# Design review: a minibinder against M6_Spy0643

The target was the UPF0342 protein M6_Spy0643 from Bacillota, or possibly one domain of it. The site was a mostly helical surface with an adjoining loop, met by the first two helices of a 63-residue binder. All structures and binding changes described here were computed, and none was checked by measurement.

Target sequence: MSQEIYDYANQLERAVRALPEYQKVLEVKEAIQADASASQLFDEFVAMQEKIQGMMQSGQMPTAEEQTSIQELSQKIEANDQLKAYFEAQQALSVYMSDIERIVFAPLKDLVK

Starting binder: SSALVRILRRAARATIRRARRRGRKPLERVRRFLERLRRSTGDPDVVAVVTDLLREVDEALRQ

The two are predicted to dock like this:
């Protein structure tokens, strides 16, 4: 009984990996990894995202310098076709993931009514 | 800009998911950060994404 729920979770994982939207993210990410300048820009994005996550967790607002860095990075990303394609593909996938999350968490939401 | 909005959305959703597992106080901290960001920004795209994210945080706090 409890092992069956984990089997369903594994099946869902495989189904997500099979989505065309998931495959598109993989394709674009592989293209970024093959391009040194795109790969470096992607690493800068990951570092900035982690920094913003830390600010949210601690409740600290970004400094003026951090706001400038975020804006400059955003402009570099907008100018890079591979990074743009990555974020567009990620957006399409996130719609699917949001829907799945809502369905999966509905039983928990019902328990607090 | 649209890249800024994407960066904020990804970072915030990851943070909300983490805070949801850790309890109400971390979620309330994220809410206060987002409320301050909404008040301080002049960028209407940031206002829009933060408003959506605040809905997600408020829903999580109701659980």
């Amino acid at each position: 009984m409890s092992q069956e729920i984990y089997d369903y979770a594994n099946q869902l994982e495989r189904a997500v990996r099979a989505l065309p939207e998931y495959q598109k993210v993989l394709e674009v990410k592989e293209a970024i990894q093959a391009d040194a300048s795109a790969s470096q820009l992607f690493d800068e994005f990951v570092a900035m995202q982690e920094k913003i996550q830390g600010m949210m967790q601690s409740g600290q607002m970004p400094t003026a310098e951090e706001q400038t860095s975020i804006q400059e990075l955003s402009q570099k990303i907008e100018a890079n076709d591979q990074l743009k394609a990555y974020f567009e593909a990620q957006q399409a996938l996130s719609v699917y993931m949001s829907d799945i999350e809502r369905i999966v968490f509905a039983p928990l939401k019902d328990l607090v009514k | 800009s649209s890249a800024l909005v994407r960066i904020l959305r990804r970072a915030a959703r990851a943070t909300i998911r983490r805070a949801r597992r850790r309890g109400r106080k971390p979620l309330e901290r994220v809410r206060r950060f987002l409320e301050r960001l909404r008040r301080s920004t002049g960028d209407p795209d940031v206002v829009a994404v933060v408003t959506d994210l605040l809905r997600e945080v408020d829903e999580a706090l109701r659980q």

Every substitution was in the binder, and each variant was compared with the working design, the best one up to that point.

## 1. A11→M / R62→Y

A11 in helix 1 rested against target I52, while R62 in helix 3 had no lasting contact. Computed binding went down. The variant could not be placed reliably on the target, so neither substitution could be singled out.

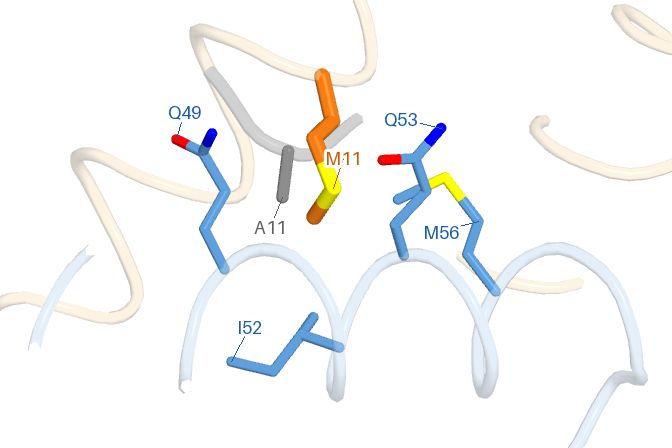
A11→M near target Q49, I52, Q53 and M56, with the old side chain gray, the new one orange and target residues blue. Only one of the repeated predictions is pictured each time, with dashes for its possible hydrogen bonds; a bond that most other predictions lack is treated as absent in the text.

## 2. S2→N / R10→Y / A14→S / R36→N

R10 lay against target F45 and F87 and hydrogen-bonded to Q49. Binder R36 bonded to the target's G59 backbone, while S2 and A14 only grazed the surface. Predicted binding was essentially unchanged. Y10 bonded to target Y86 and S14 to target Q53, but N36 lost the backbone bond, so gains and losses may have cancelled.

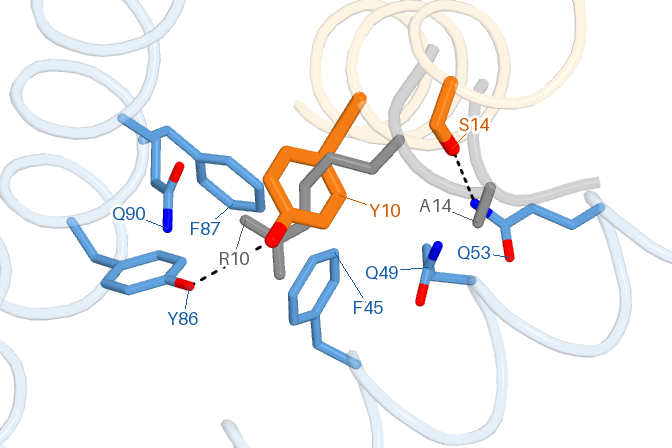
R10→Y / A14→S with target F45, Q49, Q53, Y86, F87 and Q90.

## 3. R10→F / L37→A

R10 bridged target F45, Q49 and F87, and L37 in helix 2 leaned on target M61. Computed binding held level. F10 met target F45, Q49 and Q90, while A37 scarcely reached M61. Again, a ring at position 10 brought no evident net benefit.

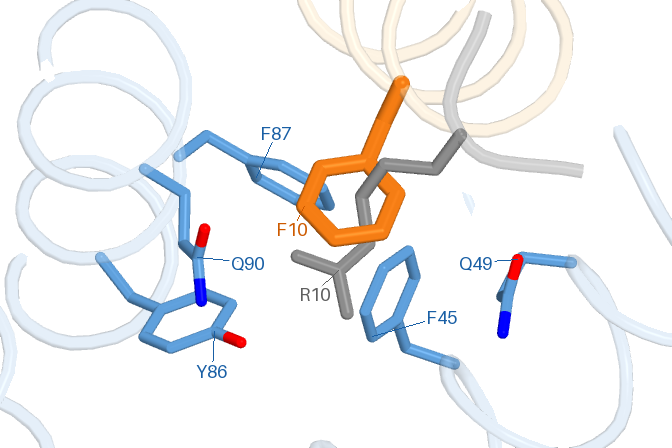
R10→F with target F45, Q49, Y86, F87 and Q90.

## 4. A12→L / L34→E

A12 sat against target M56, which binder L34 brushed. A large predicted loss followed, with no dependable binding arrangement. Leucine may have crowded the methionine, or glutamate may have put charge in a nonpolar space.

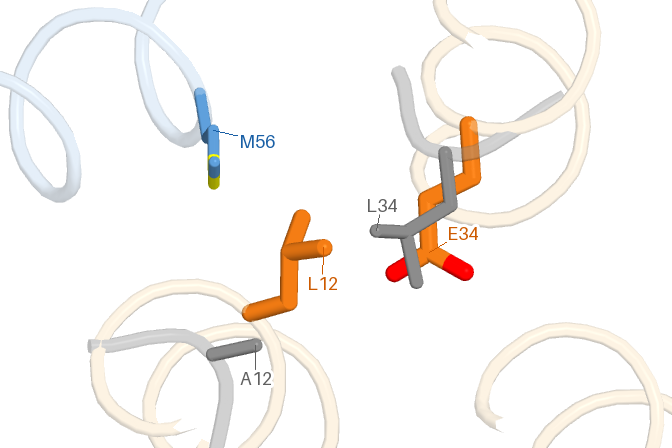
A12→L / L34→E beside target M56.

## 5. A3→F / R10→Q

A3 contacted target S74, I77 and E78, while R10 lay over target F45 and F87. Computed binding went up sharply, and this became the working design. F3 reached target I77, E78 and F87, and Q10 kept contact with F87. Binder R6 gained a salt bridge to target E88, and binder L4 and I7 picked up target S74 and M48, respectively. The new ring plausibly covered nonpolar surface beyond alanine's reach, although neither substitution was tested alone.

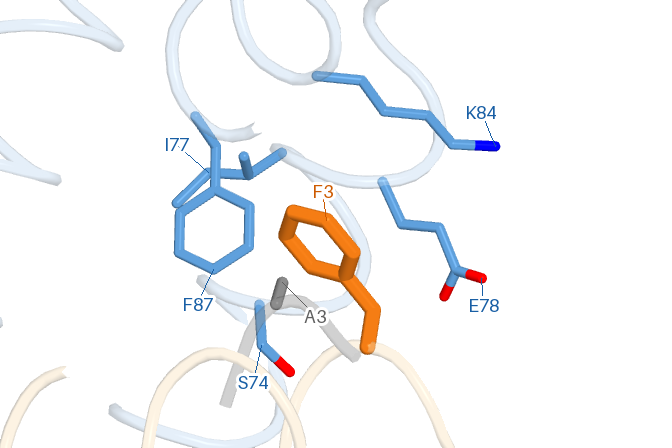
A3→F with target S74, I77, E78, K84 and F87.

## 6. I7→S / T15→S / R17→L / F33→W

I7 nestled among target F45, M48, S74 and F87, and F33 covered the target's M55–P62 stretch. Binder T15 touched target M56, and R17 skimmed target S98 and E101. The set was expected to reduce affinity greatly. Both serines made only faint contact and L17 nothing steady, while W33 added hydrogen bonds to the target backbone but lost P62. Removing nonpolar bulk at position 7 was a likely contributor.

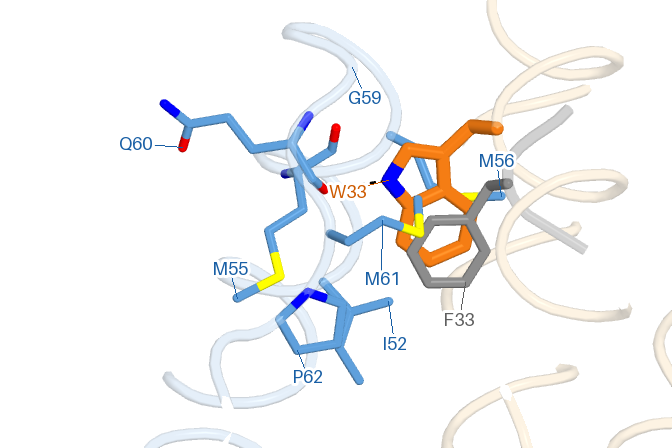
F33→W with target M55, M56, G59, Q60, M61 and P62.

## 7. I7→L / L37→Y

I7 occupied the patch around target F45, M48 and F87, and L37 rested on target M61. The result was a predicted loss. L7 kept target F45 but faced Q49 and I52 instead of M48 and F87, and binder R6 lost its salt bridge. Y37 added target P62. Side-chain shape at position 7 therefore seemed to matter as well as hydrophobicity.

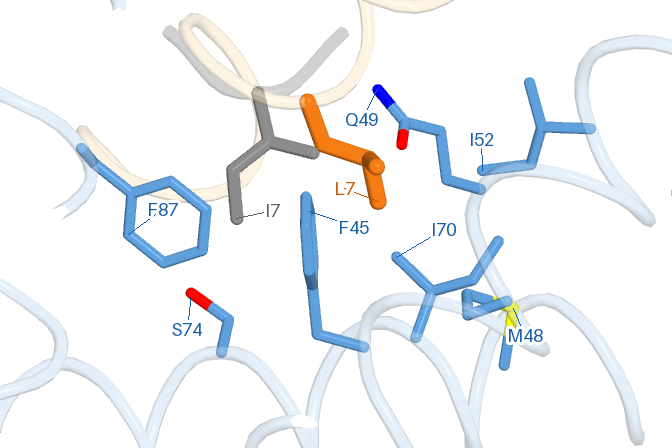
I7→L with target F45, M48, Q49, I52 and F87.

## 8. R18→A / R29→Q

R18 grazed target Q57. R29 in helix 2 bonded to that residue's backbone and lay against target S58. Computed binding went down steeply. A18 lost contact, Q29 made only glancing ones, and several helix 1 contacts disappeared. Glutamine was probably too short to replace arginine's backbone bond.

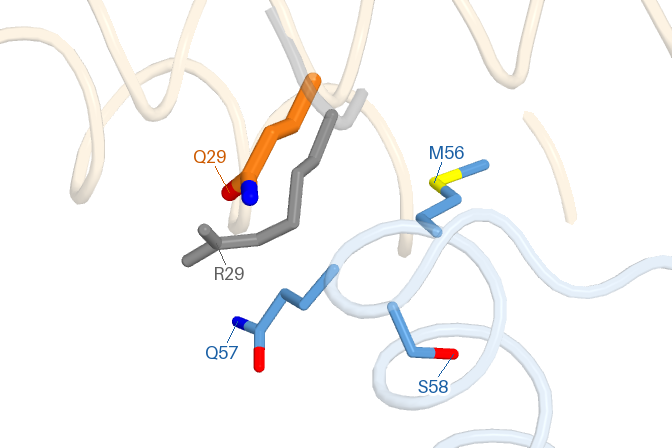
R29→Q with target M56, Q57 and S58.

## 9. F33→M / L37→K

F33 spanned target M55, M56 and the G59–P62 loop, with L37 alongside on target M61. The pair gave a large predicted loss, and the binder shifted position. M33 no longer reached target M55 or P62. New hydrogen bonds from K37 to target Q67 and the P62 backbone apparently could not offset losing the broad ring.

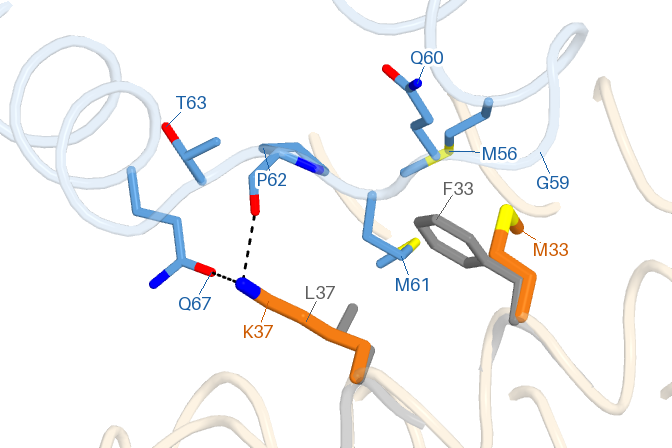
F33→M / L37→K with target M56, G59, M61, P62 and Q67, the old binder overlaid on the new pose.

## 10. Q10→R / R18→L / V30→I / S40→F

Q10 contacted target F87, while binder R18, V30 and S40 lightly touched target Q57, M56 and M61, respectively. Predicted binding went down heavily. No trustworthy complex emerged, leaving the cause unresolved.

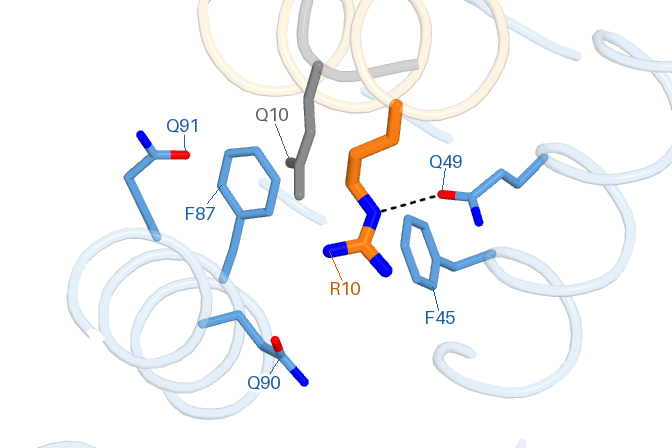
Q10→R with target F45, Q49, F87, Q90 and Q91.

## 11. S2→R / Q10→R / I16→M / R36→G

Q10 sat on target F87, and R36 gripped the target loop at G59 and M61. Binder S2 was peripheral and I16 had no stable contact. These changes were expected to reduce affinity. R10 only skimmed target Q49, G36 lost the backbone bond, and binder R6 lost target E88. Glycine may also have loosened helix 2.

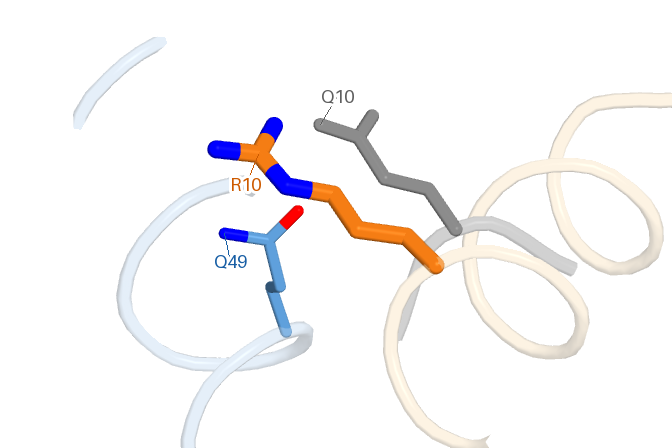
Q10→R beside target Q49, the old binder overlaid on the new pose.

## 12. F3→Y / R6→Y / T15→N / S40→V

F3 lay on target I77, E78 and F87, while R6 engaged target F87, E88 and Q91. Binder T15 met target M56, and S40 brushed target M61. Computed binding went down. Y3 kept the old contacts and added target K84, but Y6 could form no salt bridge, and N15 left M56 for the target's Q53 backbone. Those latter changes seemed the likelier costs.

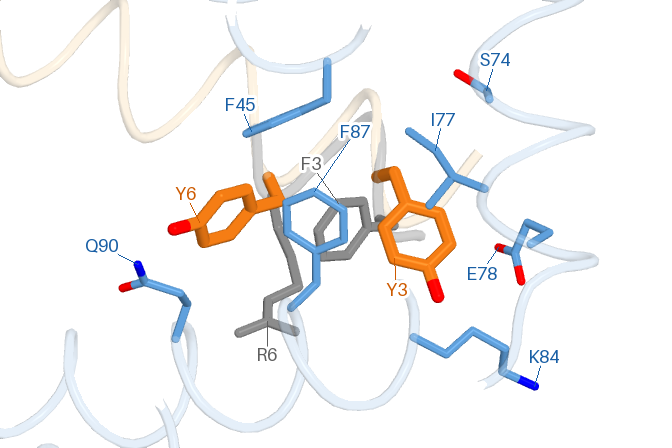
F3→Y / R6→Y with target I77, E78, K84, F87 and Q90, the old binder overlaid on the new pose.

## 13. F3→M / L4→P / A11→Y / V30→I

F3 and L4 met the target around S74–E78. Binder A11 contacted target I52, and V30 grazed target M56. The predicted loss was large, and the binder's placement was uncertain. Proline may have distorted helix 1, or tyrosine may have overfilled position 11.

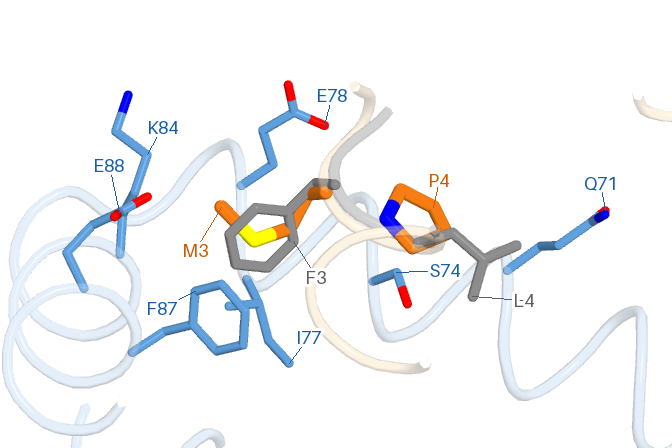
F3→M / L4→P with target S74, I77, E78 and F87.

## 14. A11→I / R18→Q

A11 touched target I52, and R18 only just reached target Q57. A predicted gain made this the working design. I11 spread across target Q49, I52 and Q53, and Q18 hydrogen-bonded to target Q57. Compact, branched isoleucine may have fitted where methionine and tyrosine did not, though all three came with other substitutions.

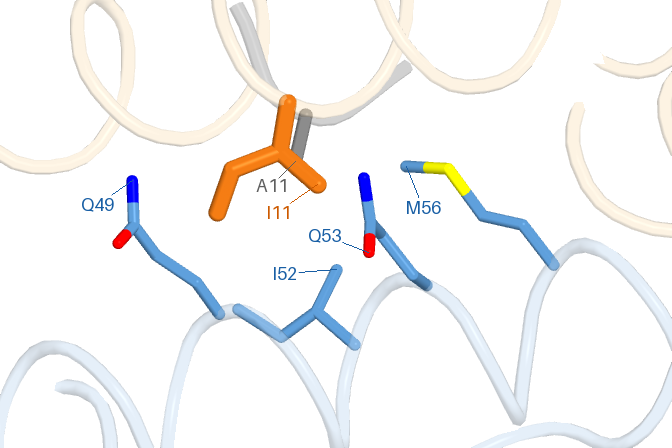
A11→I with target Q49, I52, Q53 and M56.

## 15. A14→R / T15→V / L37→Y / V50→L

T15 and L37 rested on target M56 and M61, respectively. Binder A14 skimmed target Q53, and V50 in helix 3 had no persistent contact. The combination was expected to enhance affinity and became the working design.

V15 contacted target Q53 and M56, and Y37 reached target P62 and Q67, while R14 and L50 added little directly. Binder Q18 lost its hydrogen bond, but binder R20 no longer sat near the like-charged target K109. Replacing threonine's hydroxyl with a methyl plausibly suited the methionine surface. Y37 had also appeared in the predicted loss of variant 7, so its own contribution remained unclear.

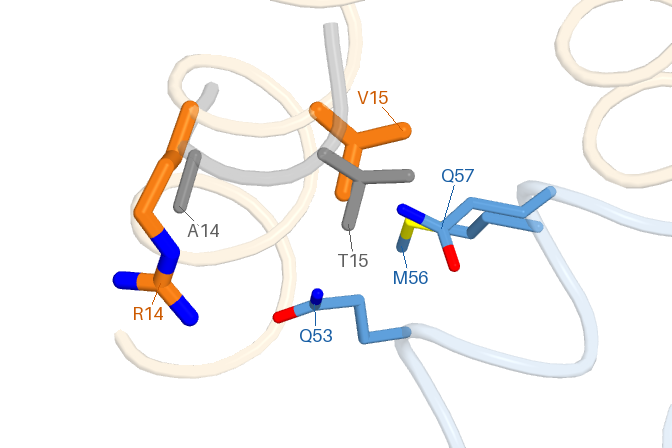
T15→V / A14→R with target Q53, M56 and Q57.

## 16. Q10→R / R36→Q

Q10 contacted target F87, and R36 bonded to the target's G59 backbone. Computed binding went down. R10 made only weak contacts, Q36 lost the bond, and binder L4 and R6 gave up some packing. Arginine may have disturbed the seating of helix 1, but it was never restored on its own.

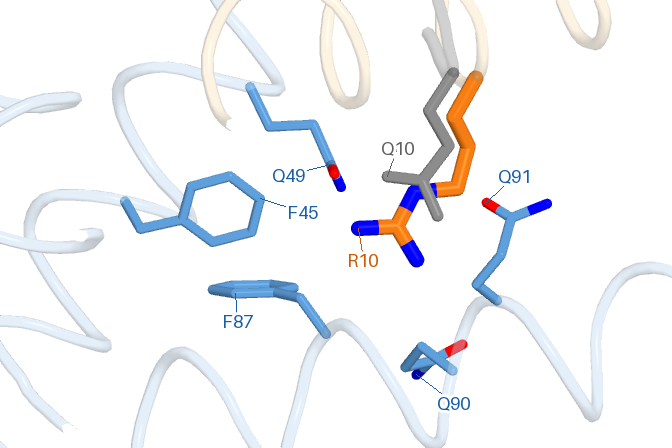
Q10→R with target F45, Q49, F87, Q90 and Q91.

## The resulting design

Variant 15 was the best overall, with a confidently modelled interface and a large predicted gain over the start. It carried A3→F / R10→Q / A11→I / A14→R / T15→V / R18→Q / L37→Y / V50→L.

Final binder: SSFLVRILRQIARRVIRQARRRGRKPLERVRRFLERYRRSTGDPDVVAVLTDLLREVDEALRQ

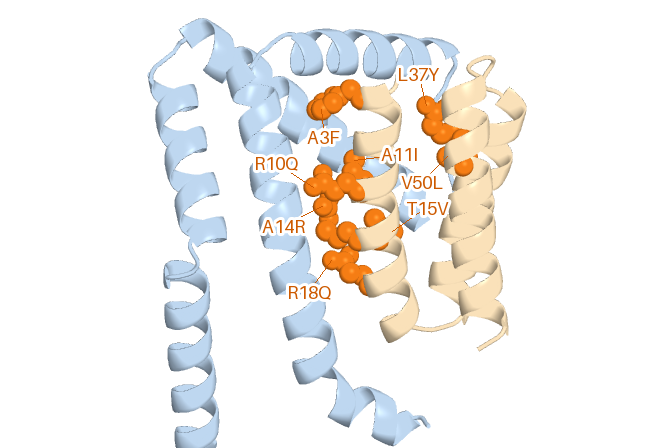
The final complex, with the target pale blue, the binder pale orange and side chains differing from the start as orange spheres.

## What the predictions favored

The evidence came entirely from grouped substitutions, so preferences at single positions were inferences. On binder helix 1, the predictions favored phenylalanine at 3 against target I77 and F87, and isoleucine at 7 against target F45, M48 and F87. Branched nonpolar residues suited 11 and 15, over target I52 and M56, with alanine retained at 12. Arginine at 6 paired with target E88, and glutamine was preferred to arginine at 10.

On binder helix 2, they favored phenylalanine at 33 across the target's M55–P62 stretch, flanked by arginines at 29 and 36 bonding to the target backbone. Position 37 appeared more tolerant.

The predictions argued against shrinking or reshaping binder I7, replacing F33, or removing R6 or R29. Added bulk at 12, charge at 34 and proline or glycine within the helices were also suspect. Extra hydrogen bonds did not appear to compensate for lost nonpolar packing.